# Minibinder substitutions against glycine cleavage system H protein 1

The target was glycine cleavage system H protein 1 from Pseudomonas aeruginosa.

Target sequence: MSKLRFTTDHEWLRQDDDGLLTVGITAYAQDALGDVVFVQLPELGEHAAGSEVAVLESVKAASNILMPLDGEVVAINDALPDAPELVNQDPLGEAWFFRFRPADAGAWEKLLDQAAYDRLLNANADA

Starting binder, the first reference: MSEAEILLREFARRYPDAFREVLPEIPEFRGRRGEAAFIEIVRNARKLFKDRRDNEPMRALIRLLRAIAQEQ

Predicted complex (target, then binder):
Amino acid sequence: MSKLRFTTDHEWLRQDDDGLLTVGITAYAQDALGDVVFVQLPELGEHAAGSEVAVLESVKAASNILMPLDGEVVAINDALPDAPELVNQDPLGEAWFFRFRPADAGAWEKLLDQAAYDRLLNANADA
Amino acid sequence: MSEAEILLREFARRYPDAFREVLPEIPEFRGRRGEAAFIEIVRNARKLFKDRRDNEPMRALIRLLRAIAQEQ
């Protein structure tokens, strides 16, 4: 069972076989965003950390998914453009967005673990 | 002129074929403005828009619907 790690932009990452990382948005993020009506997934290939690689539109707002780490996108979830409501229904499972190969395998260790992400969420709630 | 009216005119000008596909929905949405109606319009447009690789008409529609929903 691989554990999740997170970004400060409310993305989750999961380690998969062959050094690939799977990316989606957290339950917190989809709840804050509201009903998702549109998903645009990244192009395959190289993307720099911090670049805008995917788009979400909800009834309330637009949001972007940022590339979590330098790397190469190798797969996208083709089901999402035709069923964007999956982002609300199963954000940690069926609504994965893309898979990528990180340029630096050690970069995984710099991501937030669950405890650090929970602290981030608690700090936002205390504000 | 309201943001919704500006976006409606720009949508019709820039994407006339897409506009034609969704035109009947716009007046009805102004009257009801429900999230369910928003979602239904986008779902129907996804079936109707011919170039599935061009996301610009769909994003323009969503921005228009959001602007209409935010009118007071």

All structures and binding effects were computed rather than measured, and may be mistaken.

## 1. p.Glu21Lys + p.Arg32Asp + p.Glu35Lys

Binder Glu35, on helix 3, lay against target Val59 and near the like-charged target Asp35; binder Glu21 and Arg32 had no steady contact. The candidate was predicted to improve binding and became the reference. Lys35 formed a salt bridge with target Asp35 and still touched Val59, although binder Ile39 and Arg46 lost contacts. Turning repulsion into attraction probably helped, but that substitution was not tested alone.

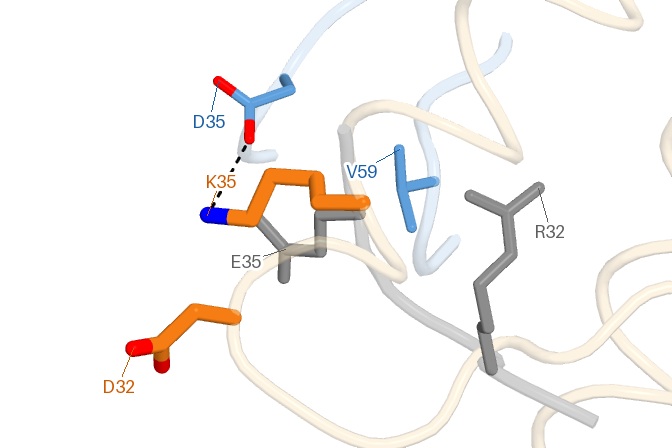
p.Glu35Lys and p.Arg32Asp, with old side chains gray, new ones orange, and target Asp35 and Val59 blue. Here and below, any dashes link polar atoms that lie close in one sampled model; the text goes by what most predictions agree on, which may be fewer bonds.

## 2. p.Glu25Asp + p.Pro27Glu

Neither original residue, both on binder helix 2, touched the target steadily. By the model, the candidate was more likely to bind, and both substitutions were carried forward. The new residues also stayed off the interface, while binder Arg46 regained its hydrogen bond to the target Val37 backbone and its contact with target Pro84. Any effect was presumably indirect.

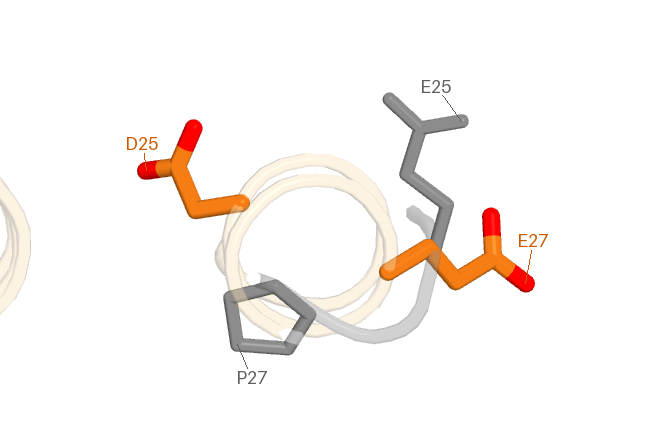
p.Glu25Asp and p.Pro27Glu, with the old binder overlaid on the new pose and no target residue nearby.

## 3. p.Arg43Val + p.Arg59Glu + p.Arg66Glu

Binder Arg43 grazed target Glu85, while Arg59 and Arg66, on binder helix 4, both formed salt bridges with target Glu57. These substitutions were predicted to weaken binding greatly. No reliable complex emerged, plausibly because acidic side chains now faced the glutamate that the arginines had paired with.

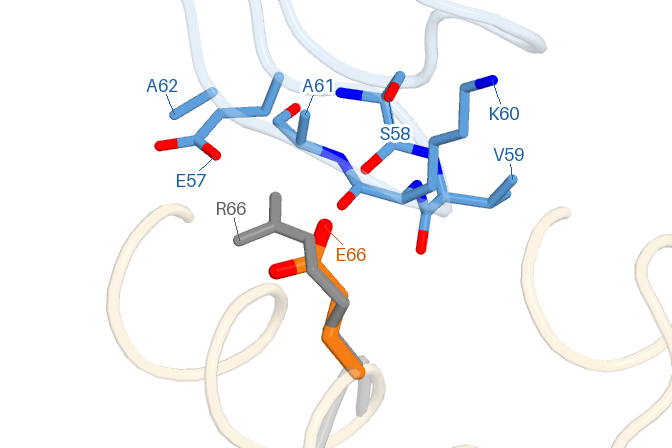
p.Arg66Glu overlaid on the earlier pose, beside target Glu57 through Ala62.

## 4. p.Phe38Trp + p.Asn55Gln + p.Arg59Phe + p.Ile62Tyr

Binder Phe38 covered target Val37 and Val59, and binder Ile62 met target Val37, Phe38 and Glu57. Binder Asn55 hydrogen-bonded to target Gln40, and Arg59 paired with target Glu57. The model rated this candidate far less likely to bind and could not place it confidently. Bulkier rings may have crowded the interface while a charge pair was lost.

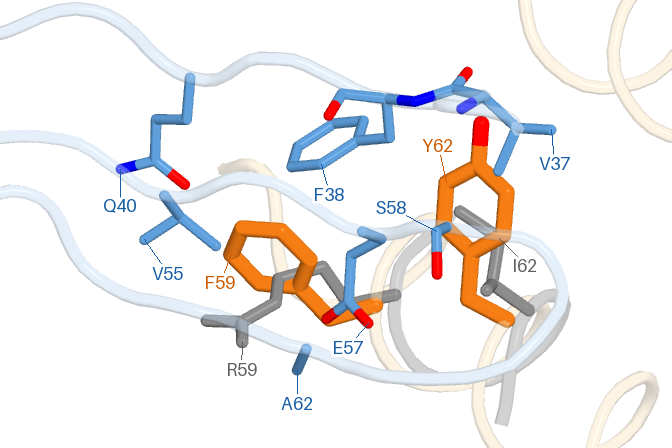
p.Ile62Tyr and p.Arg59Phe overlaid on the earlier pose, near target Val37, Phe38, Val55 and Glu57.

## 5. p.Pro24Gly + p.Ala37Leu + p.Pro57Val + p.Gln70Glu

Of these binder residues, only Gln70 reached the target, brushing its Lys60. Predicted binding strengthened, making this the new reference. None of the new side chains made steady contact, but binder Arg43 gained a salt bridge to target Glu85, and binder Arg52 hydrogen-bonded to the backbone of target Leu41 and Pro42. Binder Arg46 lost its backbone bonds. Removing a proline from helix 4 may have steadied it, though no substitution was isolated.

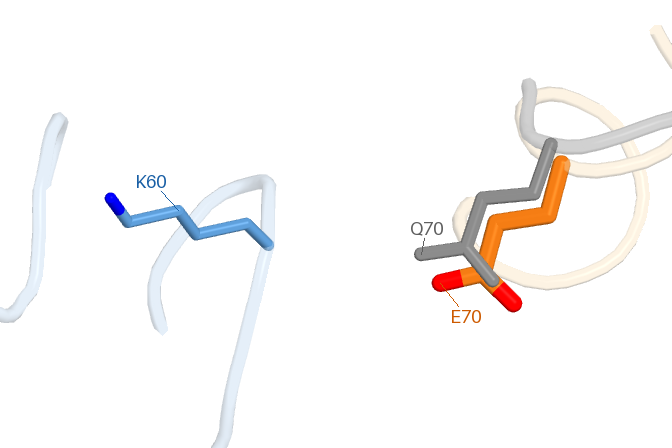
p.Gln70Glu beside target Lys60.

## 6. p.Phe38Tyr + p.Arg66Glu

Binder Phe38 rested on target Val37 and Val59. Binder Arg66 paired with target Glu57 and hydrogen-bonded to the backbone of target Ser58 and Ala61. The pair of substitutions was predicted to impair binding severely, leaving no dependable pose. Glutamate cannot donate those hydrogen bonds and would probably repel target Glu57; the tyrosine may also have contributed.

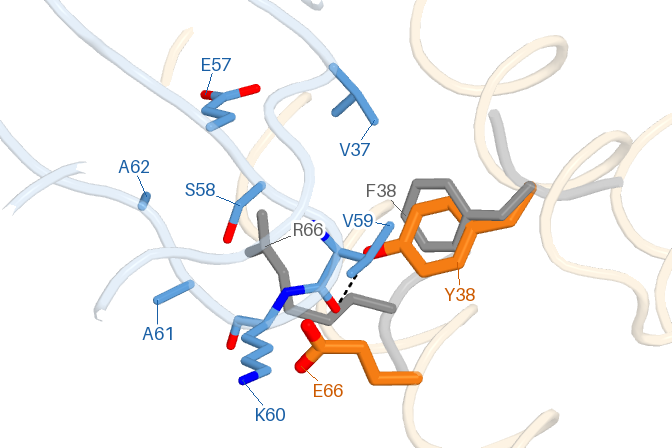
p.Arg66Glu and p.Phe38Tyr with target Val37 and Glu57 through Ala62.

## 7. p.Phe38Glu + p.Arg52Lys + p.Asn55His

Binder Phe38 sat on the target valines, and binder Asn55 on target Phe38 and Gln40. Binder Arg52 held target Glu43 and the backbone just before it. Binding became much less likely, by the model, and the pose was uncertain. A charge on the valines was probably costly, and lysine offers fewer hydrogen-bonding options than arginine.

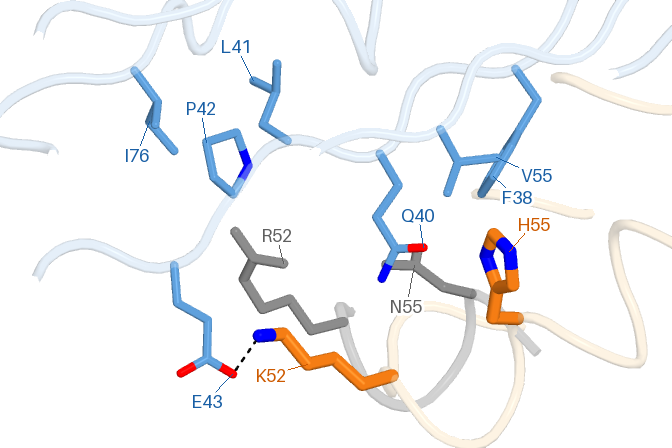
p.Arg52Lys and p.Asn55His near target Phe38 and Gln40 through Glu43.

## 8. p.Phe38Tyr + p.Arg43Gly + p.Arg52Ile + p.Ile62Thr

Binder Phe38 and Ile62 shared target Val37, while binder Arg43 and Arg52 paired with target Glu85 and Glu43, respectively. A large weakening of binding was predicted. The model found no convincing placement, perhaps because the salt bridges vanished just as the hydrophobic centre became more polar.

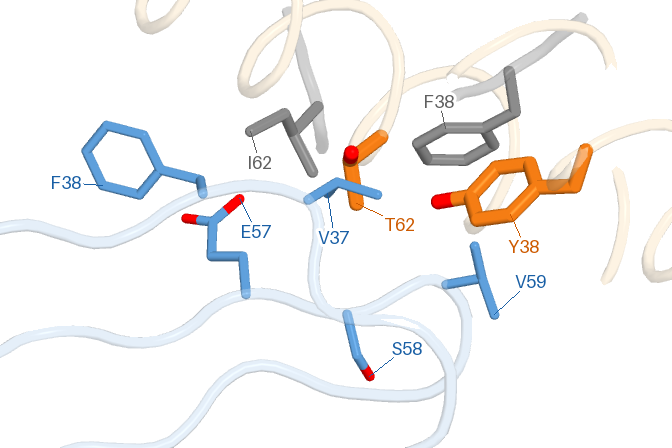
p.Ile62Thr and p.Phe38Tyr with target Val37, Phe38, Glu57 and Val59.

## 9. p.Phe38Tyr + p.Lys50Asn + p.Arg59Val

Binder Arg59 lay across target Phe38 and Val55 to pair with target Glu57. Binder Phe38 touched target Val37 and Val59, and the binder's loop residue Lys50 had no steady partner. The candidate was far less likely to bind, by the model. Tyr38 kept both valine contacts, but the binder's new Val59 reached only target Phe38. Binder Arg63 took over the Glu57 salt bridge, apparently without compensating, while binder Ile39 and Arg43 lost contacts.

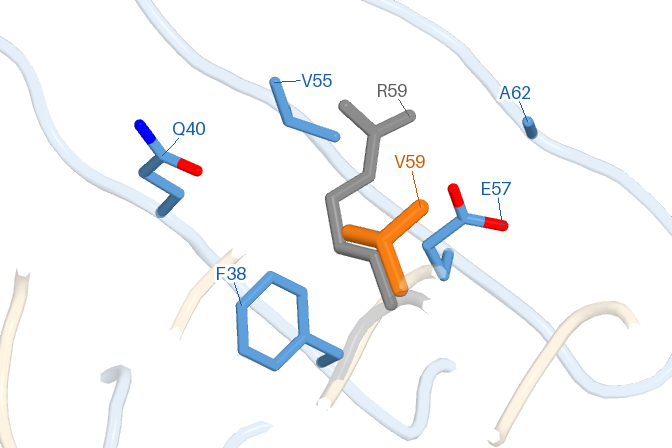
p.Arg59Val with target Phe38, Val55 and Glu57.

## 10. p.Lys35Phe + p.Met58Phe + p.Arg59Lys + p.Arg66Val

Binder Lys35 paired with target Asp35, Met58 touched target Phe38, and both arginines engaged target Glu57. Together the substitutions were predicted to impair binding heavily, and no trustworthy complex resulted. Lysine preserved the charge at position 59, but losing it at 35 and 66 likely left the target's acids poorly matched.

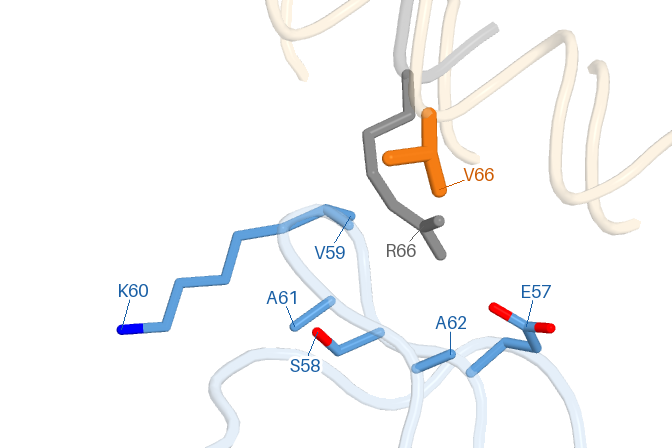
p.Arg66Val overlaid on the earlier pose, beside target Glu57 through Ala62.

## 11. p.Lys35Glu + p.Val42Phe + p.Arg46Met + p.Arg59His

Binder Lys35 and Arg59 formed salt bridges with target Asp35 and Glu57, while binder Val42 and Arg46 leaned on target Val37 and Phe38, respectively. Predicted binding weakened sharply, with no well-defined pose. Renewed repulsion at position 35 and a bulky ring at 42 were plausible causes, inseparable from the loss of the arginines.

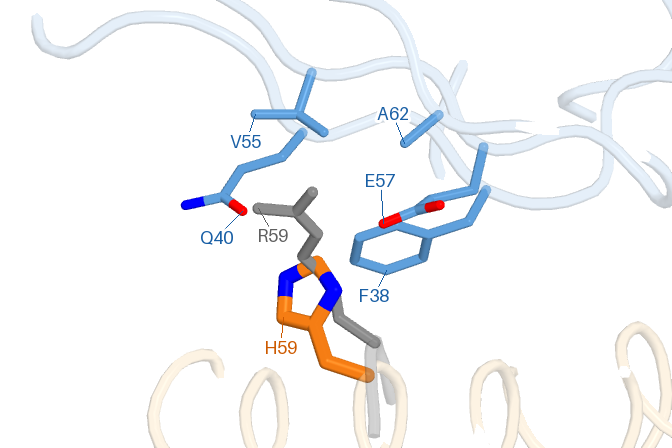
p.Arg59His near target Phe38, Gln40 and Glu57.

## 12. p.Phe11Met + p.Ala36Glu + p.Leu37Arg + p.Phe38Met

Among these binder residues, only Phe38 made steady contact, spanning target Val37 and Val59. The candidate was predicted to impair binding. Met38 retained only target Val59, suggesting that a flexible chain covered the patch less well than a ring. Binder Arg43 lost its salt bridge and Arg52 its backbone bonds, although Arg46 regained contacts.

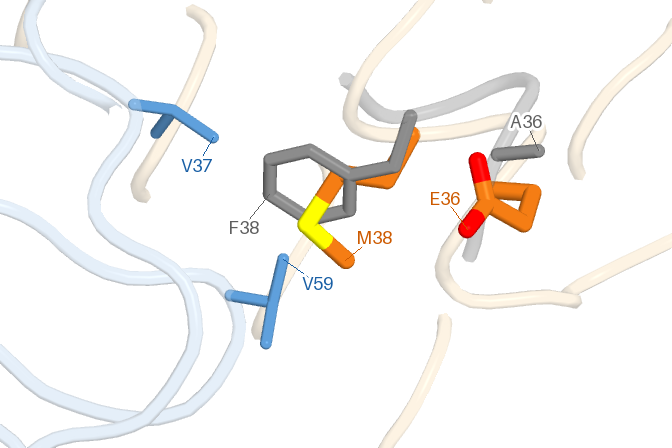
p.Phe38Met and p.Ala36Glu with target Val37 and Val59.

## 13. p.Lys35Glu + p.Phe38Val + p.Arg59His

In the reference, binder Lys35 and Arg59 paired with target Asp35 and Glu57, and binder Phe38 spanned the target valines. The model judged binding less likely. Glu35 again faced a like charge, and Val38 only skimmed target Val59. His59 preserved the packing and hydrogen-bonded to target Gln40 and Glu57, which may have limited the damage here, though it had not rescued candidate 11.

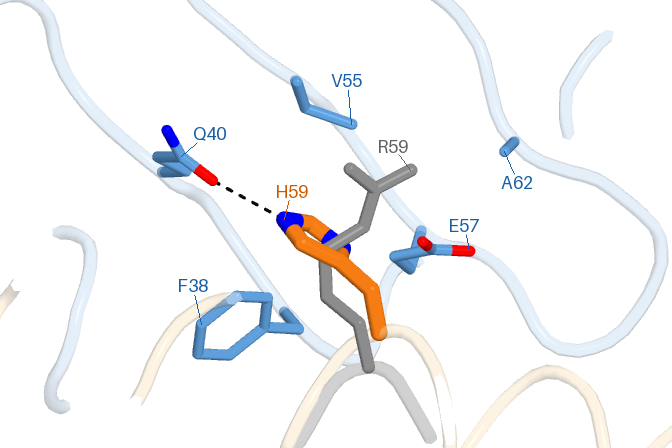
p.Arg59His with target Phe38, Gln40, Val55 and Glu57.

## 14. p.Lys21Ile + p.Phe38Val + p.Asn55Ala

Binder Lys21 was off the interface, Phe38 covered target Val37 and Val59, and binder Asn55 met target Phe38 and Gln40. The substitutions were predicted to weaken binding substantially. Val38 and Ala55 hardly reached the target, so lost packing was a likely cause. Binder Arg43 also lost its salt bridge, and Arg66 its bond to the target Ala61 backbone.

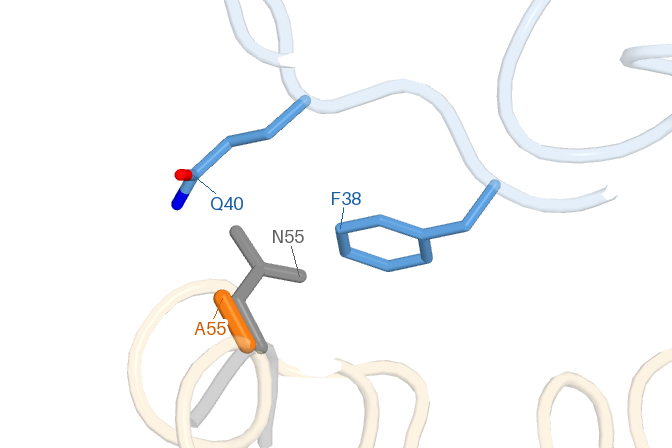
p.Asn55Ala beside target Phe38 and Gln40.

## 15. p.Asp17Gly + p.Asp51Ala

Binder Asp17, in helix 2, and Asp51, in a loop, had no lasting target contact. This candidate was less likely to bind, by the model. The replacements made no steady contact either, yet binder Arg43 lost its salt bridge and Arg52 its backbone bonds, while Arg46 regained contacts. A shift in the loop preceding Arg52 was possible, but direct contacts offered no explanation.

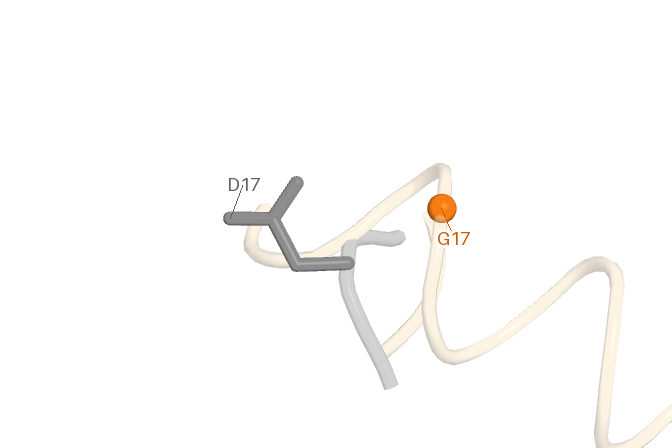
p.Asp17Gly, with the old binder overlaid on the new pose and no target residue nearby.

## 16. p.Phe38Trp + p.Arg43Met + p.Lys50Arg + p.Ile62Ala

Binder Phe38 and Ile62 both pressed on target Val37, Arg43 paired with target Glu85, and binder Lys50 lacked a steady contact. The model predicted greatly impaired binding and gave no reliable arrangement. Enlarging one central side chain while shrinking another may have spoiled the fit, and methionine could not supply the salt bridge.

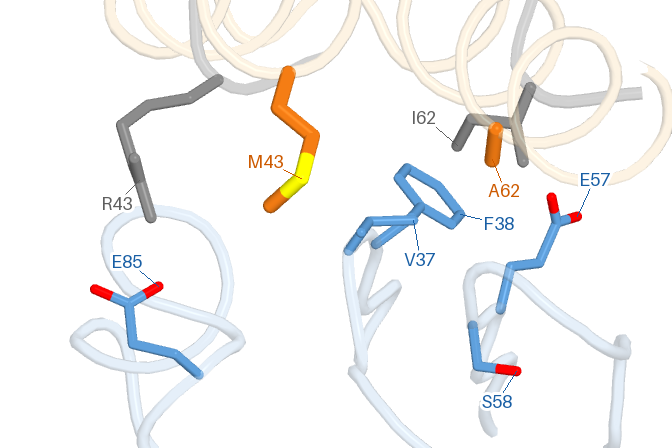
p.Ile62Ala and p.Arg43Met with target Val37, Phe38, Glu57 and Glu85.

## 17. p.Ala12Arg + p.Ala69Leu

These alanines, on binder helices 1 and 4, made no steady target contact. Predicted binding was essentially unchanged, and the reference was retained. Arg12 stayed clear and Leu69 merely brushed target Val59, apparently too lightly to matter.

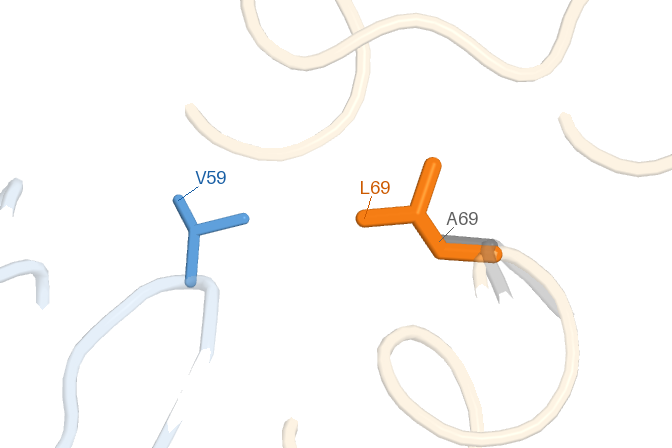
p.Ala69Leu beside target Val59.

## 18. p.Met1Arg + p.Leu23Gln

Binder Met1, at the chain's start, and Leu23, in helix 2, lay outside the interface. By the model, the candidate was about as likely to bind as the reference, and it was not adopted. Neither new residue engaged the target, and binder Arg52 lost its bond to the target Pro42 backbone without evident cost.

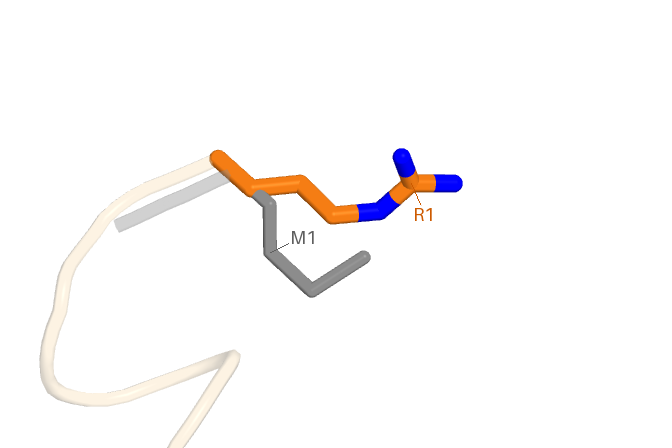
p.Met1Arg, with no target residue close enough to show.

## 19. p.Arg46Glu + p.Arg59Ile

Both binder arginines lay on target Phe38, and Arg59 also reached target Val55 and Glu57. Replacing them was predicted to weaken binding severely. Glu46 made only glancing contacts, and Ile59 touched target Phe38 and Glu57 without pairing charges. Binder Arg63 again bridged to target Glu57, while binder Ile39 and Arg52 lost contacts. Less positive charge against an acidic surface probably contributed.

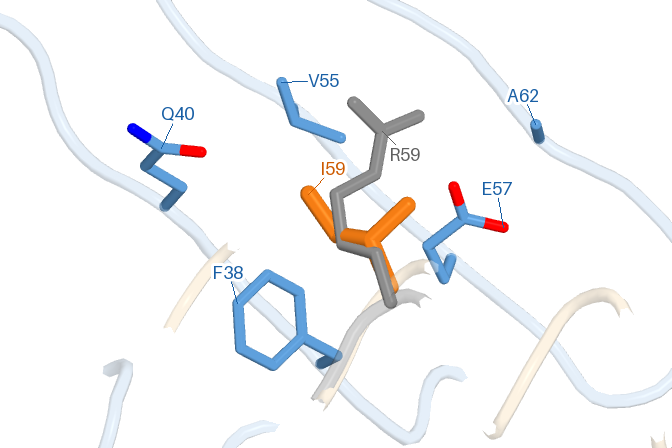
p.Arg59Ile with target Phe38, Val55 and Glu57.

## Final design and what the predictions favored

Candidate 5 was the best overall, carrying the substitutions of candidates 1, 2 and 5. It had a confidently modelled interface and was far more likely to bind than the starting binder, by the model.

Final sequence: MSEAEILLREFARRYPDAFRKVLGDIEEFRGDRGKALFIEIVRNARKLFKDRRDNEVMRALIRLLRAIAEEQ

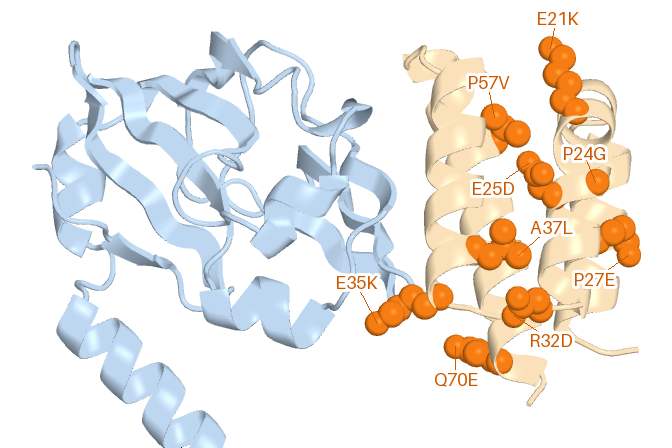
The final complex, with the target pale blue, the binder pale orange and side chains differing from the start as orange spheres.

The predictions favored a hydrophobic centre on binder helices 3 and 4, where Phe38, Ile39, Val42, Met58 and Ile62 covered target Val37, Phe38 and Val59. Binder Arg46 and Asn55 added packing on target Phe38. Every candidate replacing binder Phe38 or Ile62 fared worse, though always alongside other substitutions.

Around that centre, the predictions favored long, positive side chains on the binder: Lys35 for target Asp35, Arg43 for target Glu85, Arg52 for target Glu43, and Arg59 and Arg66 for target Glu57. Binder Arg52 and Arg66 also donated hydrogen bonds to the target backbone. The model disfavored combinations that put acidic or neutral residues at these sites, or that made the central side chains larger, smaller or more polar.